The target is a TPR-repeat protein from the Parcubacteria group.

Target sequence: MEHESTKEAIALNDKGNALYQLGNYQEAIKAYNEALKIDPKSVIVLNNKGNALRRMCCYMEMLEVCVEVINIDENNETARRNMAIAMPHLT

Starting nanobody, numbered sequentially along its chain: QVQLVESGGGSVQAGGSLRLSCAASGVTSGINLMGWFRQAPGKQREFVAAILIKSGSTYYADSVKGRFTITRDNAKNTMYLQMDSLKPEDTAVYYCNAYILLSLGRTEQYWGQGTQVTVSS

The predicted pose of the binder on its target:
């Protein structure tokens, strides 16, 4: 059921957040990616992934995440801010 | 394939204005973001301005805020950069850029040929 899948995605996002706080950004991204396999349009998880990519200076992948968020929620302030951070680094 | 063609470059005295255009052609339905970068002689290419195609939200480098305005005409698939209060430091080749979100989460960049802007004191 959709409710059970939502709980799984939340738990995976929570795992990613814990790894992020420990500074394990690559492993945090893996956990976020698992959550996104269950809930591909989660703006929350996409933005969390974007923040981890920023910490790793992965600006092209960060931009890809931001564009995906904007396609879901065109007025998302976090994604707009992250676009502004990533854009100067895309040469 | 997306093709980007810049126009509107030229020479102008400091304090003057120029308007750059970037026309997109080909398969443009996937374009999410368009923008301008510039490269002065001996320097790295730097970000100038960008616009989200669907929402119209804009982003500017600090060095051009308040002087440059990026706009779009979605009916013509054309983006514009209005450059006011030009300074000699704005002298560069200006490149139009587009980002396309492809299937499987890949993003591609497309670049125009560049148009020269020269600002003399």
């Amino acid at each position: 059921m959709e409710h059970e899948s939502t709980k799984e995605a939340i738990a995976l996002n929570d795992k990613g957040n814990a790894l992020y706080q420990l500074g394990n950004y690559q492993e945090a991204i893996k956990a976020y990616n698992e959550a996104l396999k269950i809930d591909p349009k989660s703006v929350i998880v996409l933005n969390n992934k974007g923040n981890a990519l920023r910490r790793m200076c992965c600006y092209m992948e960060m931009l890809e995440v931001c564009v995906e968020v904007i396609n879901i929620d065109e007025n998302n302030e976090t994604a707009r801010r992250n676009m502004a951070i990533a854009m100067p680094h895309l040469t | 394939q997306v093709q980007l063609v810049e126009s509107g470059g030229g020479s102008v005295q400091a304090g003057g204005s120029l308007r750059l255009s970037c026309a997109a052609s080909g398969v443009t339905s996937g374009i999410n973001l368009m923008g301008w970068f510039r490269q002065a002689p001996g320097k790295q290419r730097e970000f100038v301005a960008a616009i989200l195609i669907k929402s119209g939200s804009t982003y500017y480098a600090d060095s051009v805020k308040g002087r440059f305005t990026i706009t779009r005409d979605n009916a013509k698939n054309t983006m514009y950069l209005q450059m006011d209060s030009l300074k000699p430091e704005d002298t560069a080749v200006y490149y139009c850029n587009a980002y396309i979100l492809l299937s499987l989460g890949r993003t591609e960049q497309y670049w125009g040929q560049g148009t020269q802007v020269t600002v003399s004191s």

Every effect on binding described here, like every structure, comes from computation and has not been measured.

## Candidate 1: Tyr59Arg

Problem. The starting nanobody is the first parent, the best design so far. What does Tyr59Arg in its CDR2 loop do?

Solution. Predicted affinity is lower. An aromatic ring gives way to a flexible, positively charged chain, but neither design has a reliably modelled position on the target, so contacts cannot explain the loss.

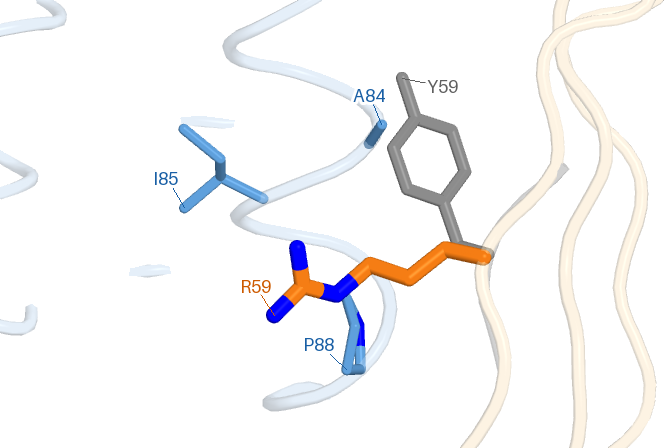
Tyr59Arg near target Ala84, Ile85 and Pro88, with the old binder laid onto the new pose, the old side chain gray, the new one orange and target residues blue. These views use one predicted model apiece and draw its polar contacts as dashes; the text counts only contacts that most of the models share.

## Candidate 2: Tyr99Glu

Problem. How does the binder fare with Tyr99Glu in CDR3?

Solution. It comes out behind in the prediction. Glutamate replaces a broad ring with a negative charge, which is costly to bury. With both poses uncertain, that is only a possible cause.

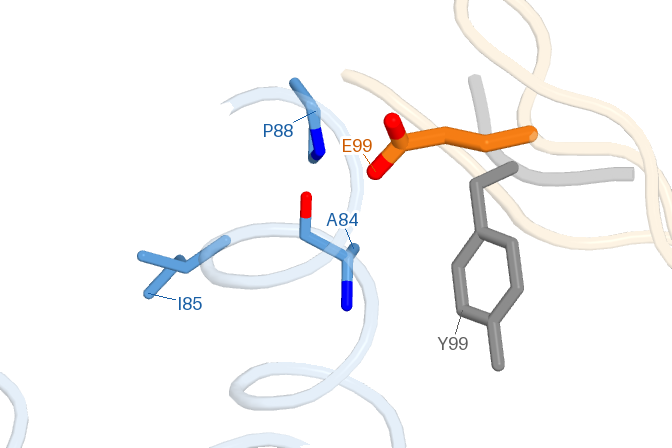
Tyr99Glu with target Ala84, Ile85 and Pro88, the old binder laid onto the new pose.

## Candidate 3: Tyr99Ser

Problem. Serine is small and uncharged. What follows from Tyr99Ser?

Solution. This swap is also predicted to be harmful, and the pose remains unsettled. Since a neutral replacement loses too, the missing ring may matter more than the charge.

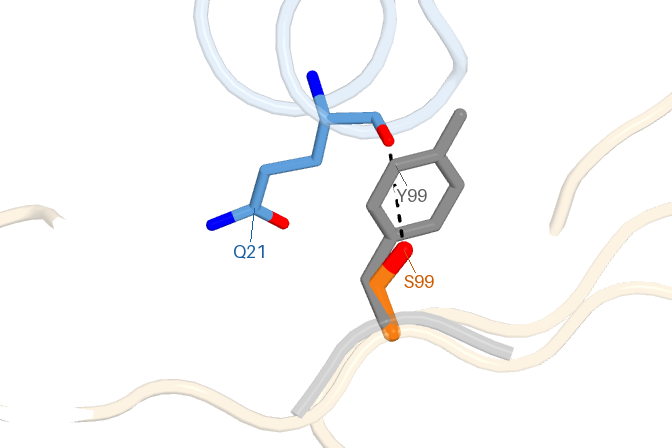
Tyr99Ser with target Gln21, the old binder laid onto the new pose.

## Candidate 4: Tyr59Leu

Problem. What happens when CDR2 takes the aliphatic swap Tyr59Leu?

Solution. Predicted affinity is about the same. No dependable pose emerges, but the contrast with arginine suggests that this position tolerates hydrophobic bulk better than positive charge. The parent keeps its tyrosine.

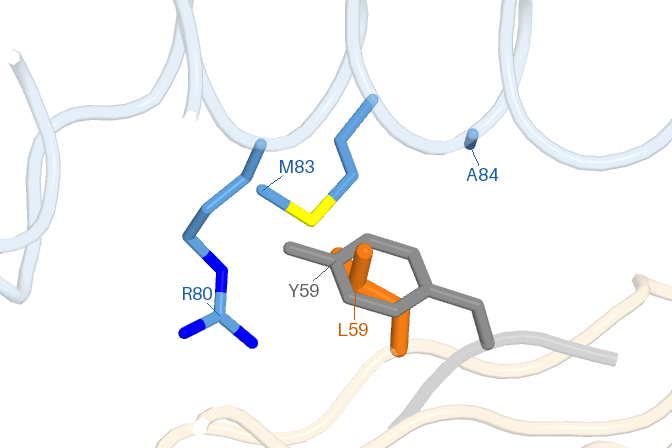
Tyr59Leu with target Arg80, Met83 and Ala84.

## Candidate 5: Gly105Pro

Problem. Gly105Pro restricts the backbone of CDR3. Does that matter?

Solution. The swap is predicted to be harmless, though it brings no gain. The parent's placement is uncertain, and the new proline makes no lasting contact with the target. Glycine stays.

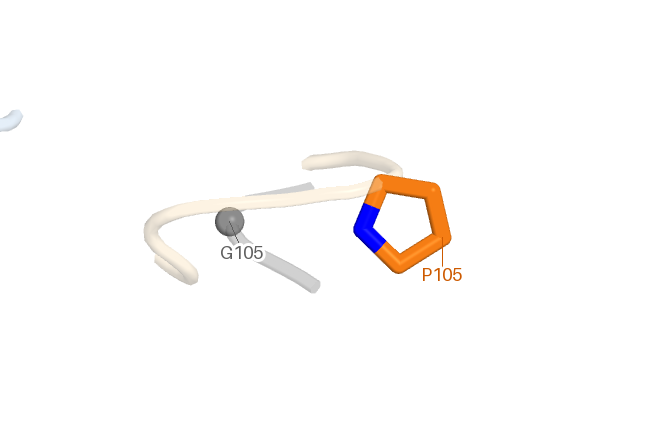
Gly105Pro, the old binder laid onto the new pose, with no target residue close enough to draw.

## Candidate 6: Leu33Gln

Problem. What is the effect of Leu33Gln in CDR1?

Solution. The candidate falls behind in the prediction. Glutamine puts a polar amide where there was only hydrocarbon, so the site may prefer a nonpolar residue. Neither model is firm enough to show why.

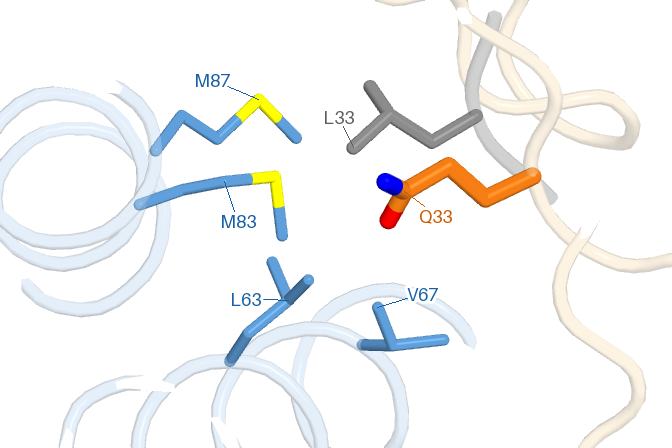
Leu33Gln with target Leu63, Val67, Met83 and Met87.

## Candidate 7: Ser57Asp

Problem. Ser57Asp adds a negative charge to CDR2. Where does that leave the binder?

Solution. It comes out roughly level in the prediction. The parent has no trustworthy pose, whereas Asp57 forms a salt bridge with target Arg80. The pairing may only repay the cost of taking water away from the charges. Serine is retained.

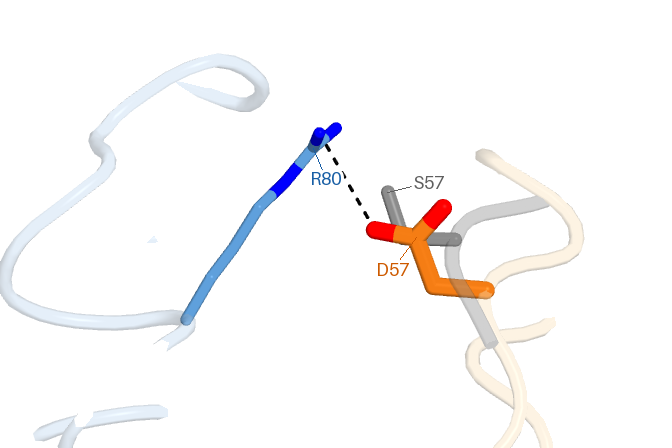
Ser57Asp with target Arg80.

## Candidate 8: Leu101Gln

Problem. How does CDR3 respond to the polar swap Leu101Gln?

Solution. Predicted affinity hardly moves, and the parent stands. Both poses are doubtful, so this says little about what the position would need in a well-seated binder.

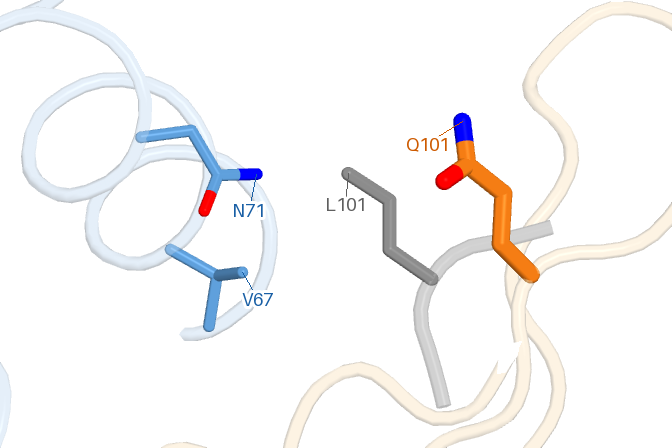
Leu101Gln with target Val67 and Asn71.

## Candidate 9: Leu52Trp

Problem. Leu52Trp places the largest side chain in CDR2. What results?

Solution. The swap is predicted to be harmful. Tryptophan offers more hydrophobic surface but needs more room. Crowding is plausible, although neither design settles into a pose that could confirm it.

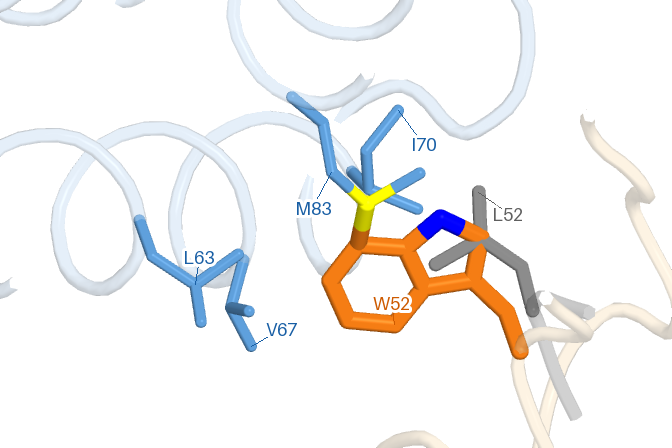
Leu52Trp with target Leu63, Val67, Ile70 and Met83.

## Candidate 10: Tyr99His

Problem. What does Tyr99His do in CDR3?

Solution. It is predicted to be harmless, with no advantage over tyrosine, which stays. The pose is still unresolved. Histidine keeps a flat aromatic ring, unlike glutamate and serine, which suggests that the ring is the useful feature.

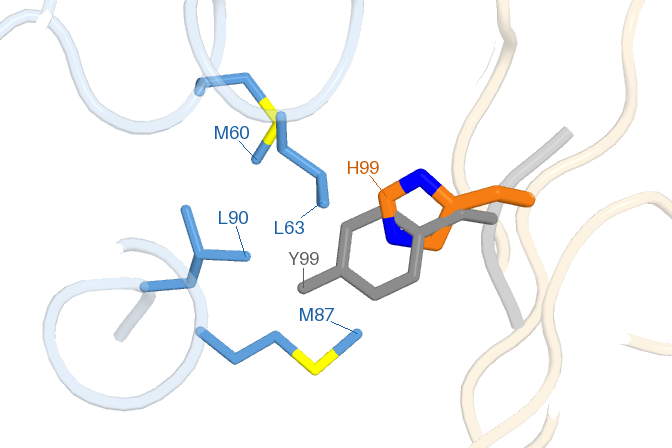
Tyr99His with target Met60, Leu63, Met87 and Leu90.

## Candidate 11: Glu108Leu

Problem. Glu108Leu trades a CDR3 charge for a hydrophobic side chain. How does it compare?

Solution. It comes out ahead in the prediction and becomes the parent. The binder now has a defined pose, yet Leu108 has no persistent contact with the target, so direct packing does not explain the gain. The swap may favor a useful loop shape or remove an unfavorable charge.

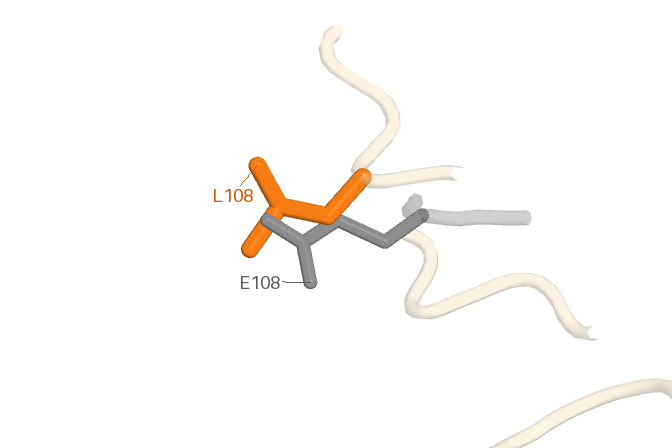
Glu108Leu, with no target residue near enough to be shown.

## Candidate 12: Leu52Tyr

Problem. With Glu108Leu in place, what does Leu52Tyr do in CDR2?

Solution. Predicted affinity is far lower. The parent's Leu52 rests against target Val67, Ile70 and Met83, a hydrophobic patch, and with tyrosine the binder can no longer be placed reliably. Together with the tryptophan result, this suggests too little room for a large ring.

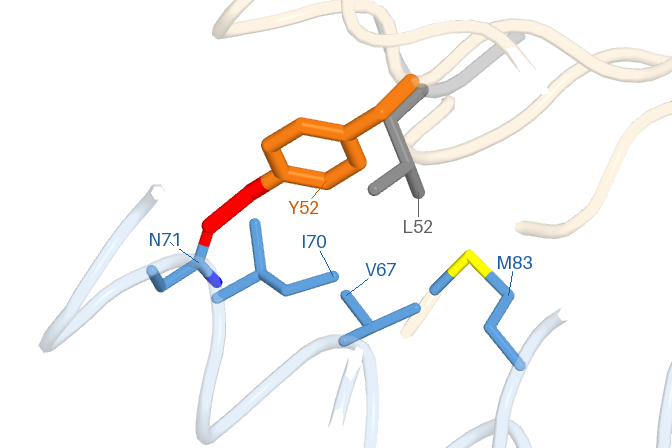
Leu52Tyr with target Val67, Ile70, Asn71 and Met83.

## Candidate 13: Tyr59Arg

Problem. How does the CDR2 swap Tyr59Arg fare on the current parent?

Solution. It comes out far behind in the prediction. Tyr59 lies against target Arg80, Met83 and Ala84, and the pose becomes uncertain once it is replaced. Arginine would bring a positive charge beside Arg80 and onto nonpolar surface, which may explain why it loses on both parents while leucine is tolerated on the first.

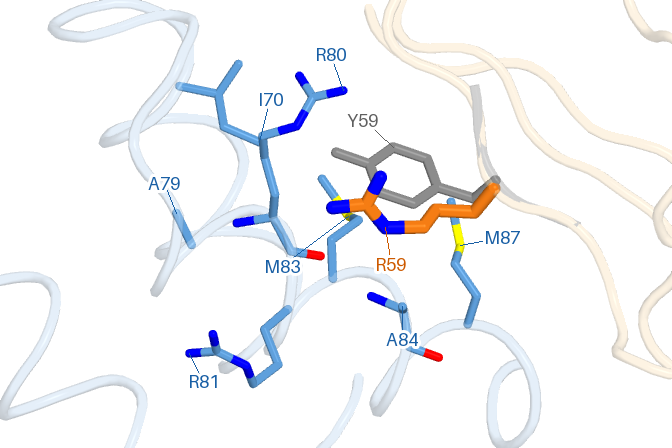
Tyr59Arg laid onto the earlier design's pose, with target residues including Ile70, Arg80, Met83 and Ala84.

## Candidate 14: Leu101Trp

Problem. What comes of enlarging a CDR3 side chain with Leu101Trp?

Solution. The swap is predicted to be very harmful. Leu101 packs against target Leu63 and Val67, a turn apart on a helix, while the tryptophan variant has no dependable placement. The rigid double ring is probably too large for that spot.

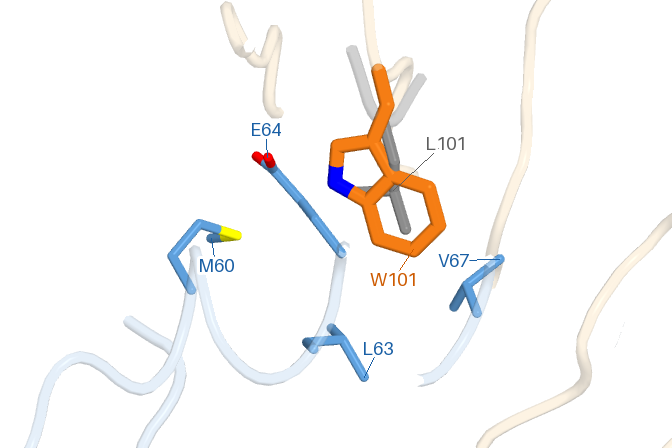
Leu101Trp with target Met60, Leu63, Glu64 and Val67.

## Candidate 15: Leu33Val

Problem. Leu33Val shortens a CDR1 side chain. What is the outcome?

Solution. Predicted affinity is higher, and this is the new parent. Leu33 packs against target Leu63 and Met87, whereas Val33 only grazes Leu63 and Val67. Elsewhere, binder Tyr99 gains a hydrogen bond to the backbone of target Leu90, binder Leu101 meets target Glu64, and binder Trp111 reaches target Thr91. The backbone of binder Leu104 loses its hydrogen bond to Glu64. Valine, still nonpolar unlike the earlier glutamine, may let the surrounding residues settle more closely.

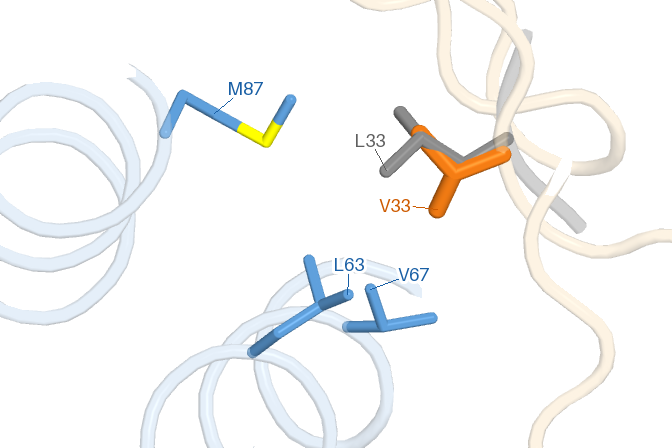
Leu33Val with target Leu63, Val67 and Met87.

## Candidate 16: Leu52Val

Problem. The parent carries Leu33Val+Glu108Leu. What does adding Leu52Val in CDR2 do?

Solution. The swap is predicted to be helpful and is carried forward. Leu52 touches target Val67, Ile70 and Met83, but valine keeps only Val67. Its neighbors take up the rest, with binder Val33 now against Met83 and binder Tyr59 against Ile70. Since both large rings lose here, the likely lesson is that a compact side chain lets this face fit better.

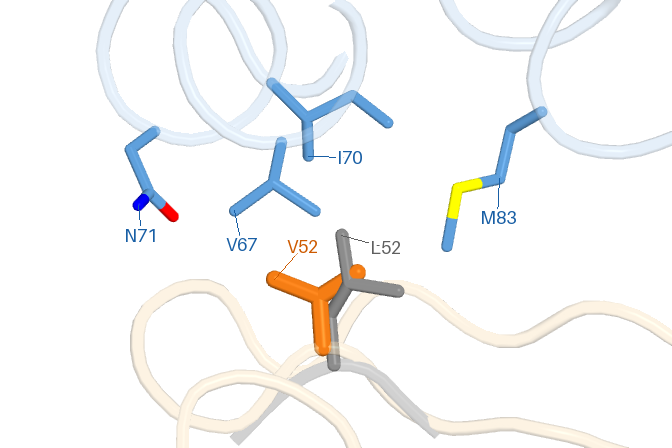
Leu52Val with target Val67, Ile70, Asn71 and Met83.

## Candidate 17: Ser57Gly

Problem. Ser57Gly removes a small side chain from CDR2. How does the binder respond?

Solution. Predicted affinity is much lower. Ser57 hydrogen-bonds to target Arg80, and glycine holds no consistent contact with the target. Aspartate, tolerated earlier, also engages Arg80, so an oxygen partner for this arginine appears to matter. Glycine may loosen the loop as well.

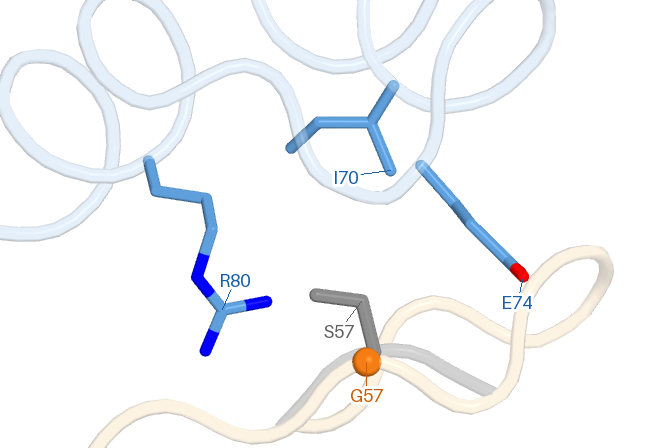
Ser57Gly with target Ile70, Glu74 and Arg80.

## Candidate 18: Ala50Trp

Problem. What does the extra bulk of Ala50Trp do in CDR2?

Solution. The candidate comes out well behind in the prediction. Ala50 touches only target Met87, while tryptophan also reaches Ile70, Arg80, Met83 and Ala84. Binder Val33 gains contact with Met87, but the framework shifts: binder Phe37 leaves target Leu90 and Thr91 for Pro88, and binder Phe47 leaves Met87 for Ala84. The ring seems to act as a wedge, gaining contacts of its own at the expense of the wider fit.

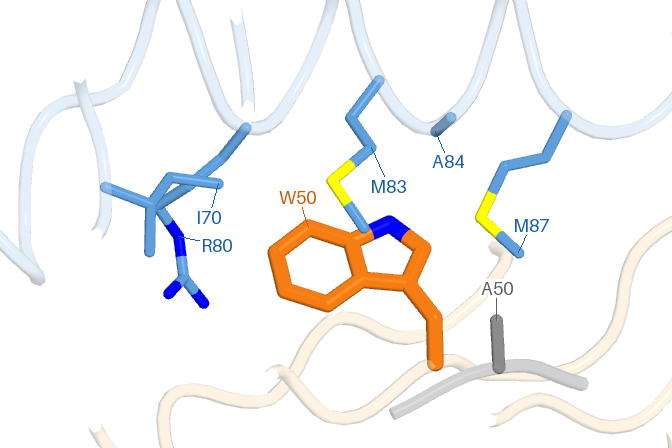
Ala50Trp with target Ile70, Arg80, Met83, Ala84 and Met87.

## Candidate 19: Leu101Ile

Problem. Leu101Ile changes the shape of a CDR3 side chain but not its size. What follows?

Solution. It comes out ahead in the prediction and is kept. In this parent, Leu101 packs against target Leu63 and Val67; isoleucine keeps Val67 and trades Leu63 for Glu64. Branching nearer the backbone may suit the helix surface better. With glutamine neutral on the starting design and tryptophan very harmful later, size and shape seem to count for more here than hydrophobicity alone.

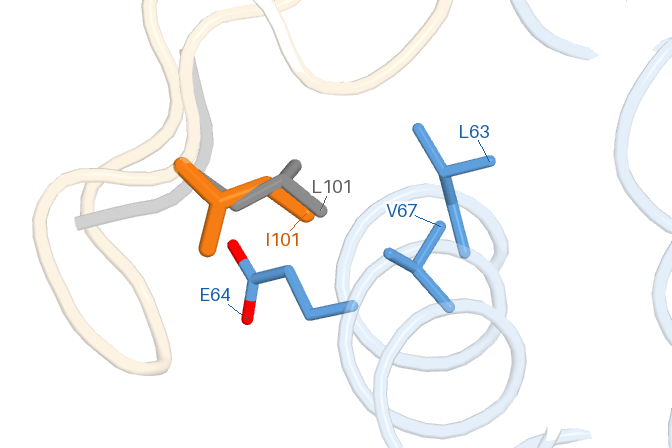
Leu101Ile with target Leu63, Glu64 and Val67.

## What the target wants

The best design overall is Leu33Val+Leu52Val+Leu101Ile+Glu108Leu. Its predicted affinity is far higher than that of the start, and its interface is modelled with confidence.

Final sequence: QVQLVESGGGSVQAGGSLRLSCAASGVTSGINVMGWFRQAPGKQREFVAAIVIKSGSTYYADSVKGRFTITRDNAKNTMYLQMDSLKPEDTAVYYCNAYIILSLGRTLQYWGQGTQVTVSS

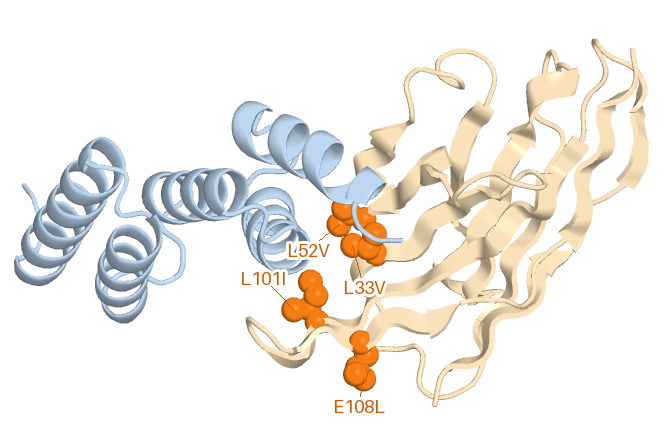
The final complex, with the target pale blue, the binder pale orange and side chains that differ from the start as orange spheres.

The predictions favor a binder that covers a largely hydrophobic, helical surface with aromatic and compact aliphatic side chains. Target Met87 is central, touched by binder Phe37, Phe47, Ala50 and Tyr99. Binder Tyr99 also covers target Met60, Leu63 and Leu90, while binder Tyr59 lies on target Ile70, Arg80 and Met83. The framework residues Phe37, Phe47 and Trp111 together cover target Pro88, Leu90 and Thr91, though no candidate alters them. Position 99 appears to need a ring, and position 59 a ring or another sizeable hydrophobic group.

Between these, the predictions favor modest sizes: valine at binder position 33, alanine at 50, valine at 52, which ends up against target Ile70, and isoleucine at 101, against target Glu64 and Val67. Leucine is favored over glutamate at 108, apparently for an indirect reason.

Hydrogen bonds surround this core. Target Arg80 bonds to binder Ser57 and the backbone of Thr58, and position 57 does best with an oxygen-bearing side chain. Target Glu64 bonds to binder Thr107 and the backbone of Gly105, and the backbone of target Leu90 bonds to binder Tyr99 and Gln109.

The predictions disfavor large rings at binder positions 50, 52 and 101, arginine at 59, glutamine at 33, glutamate or serine at 99, and glycine at 57. They favor side chains that leave room for their neighbors to pack, even when a larger one would touch more of the target.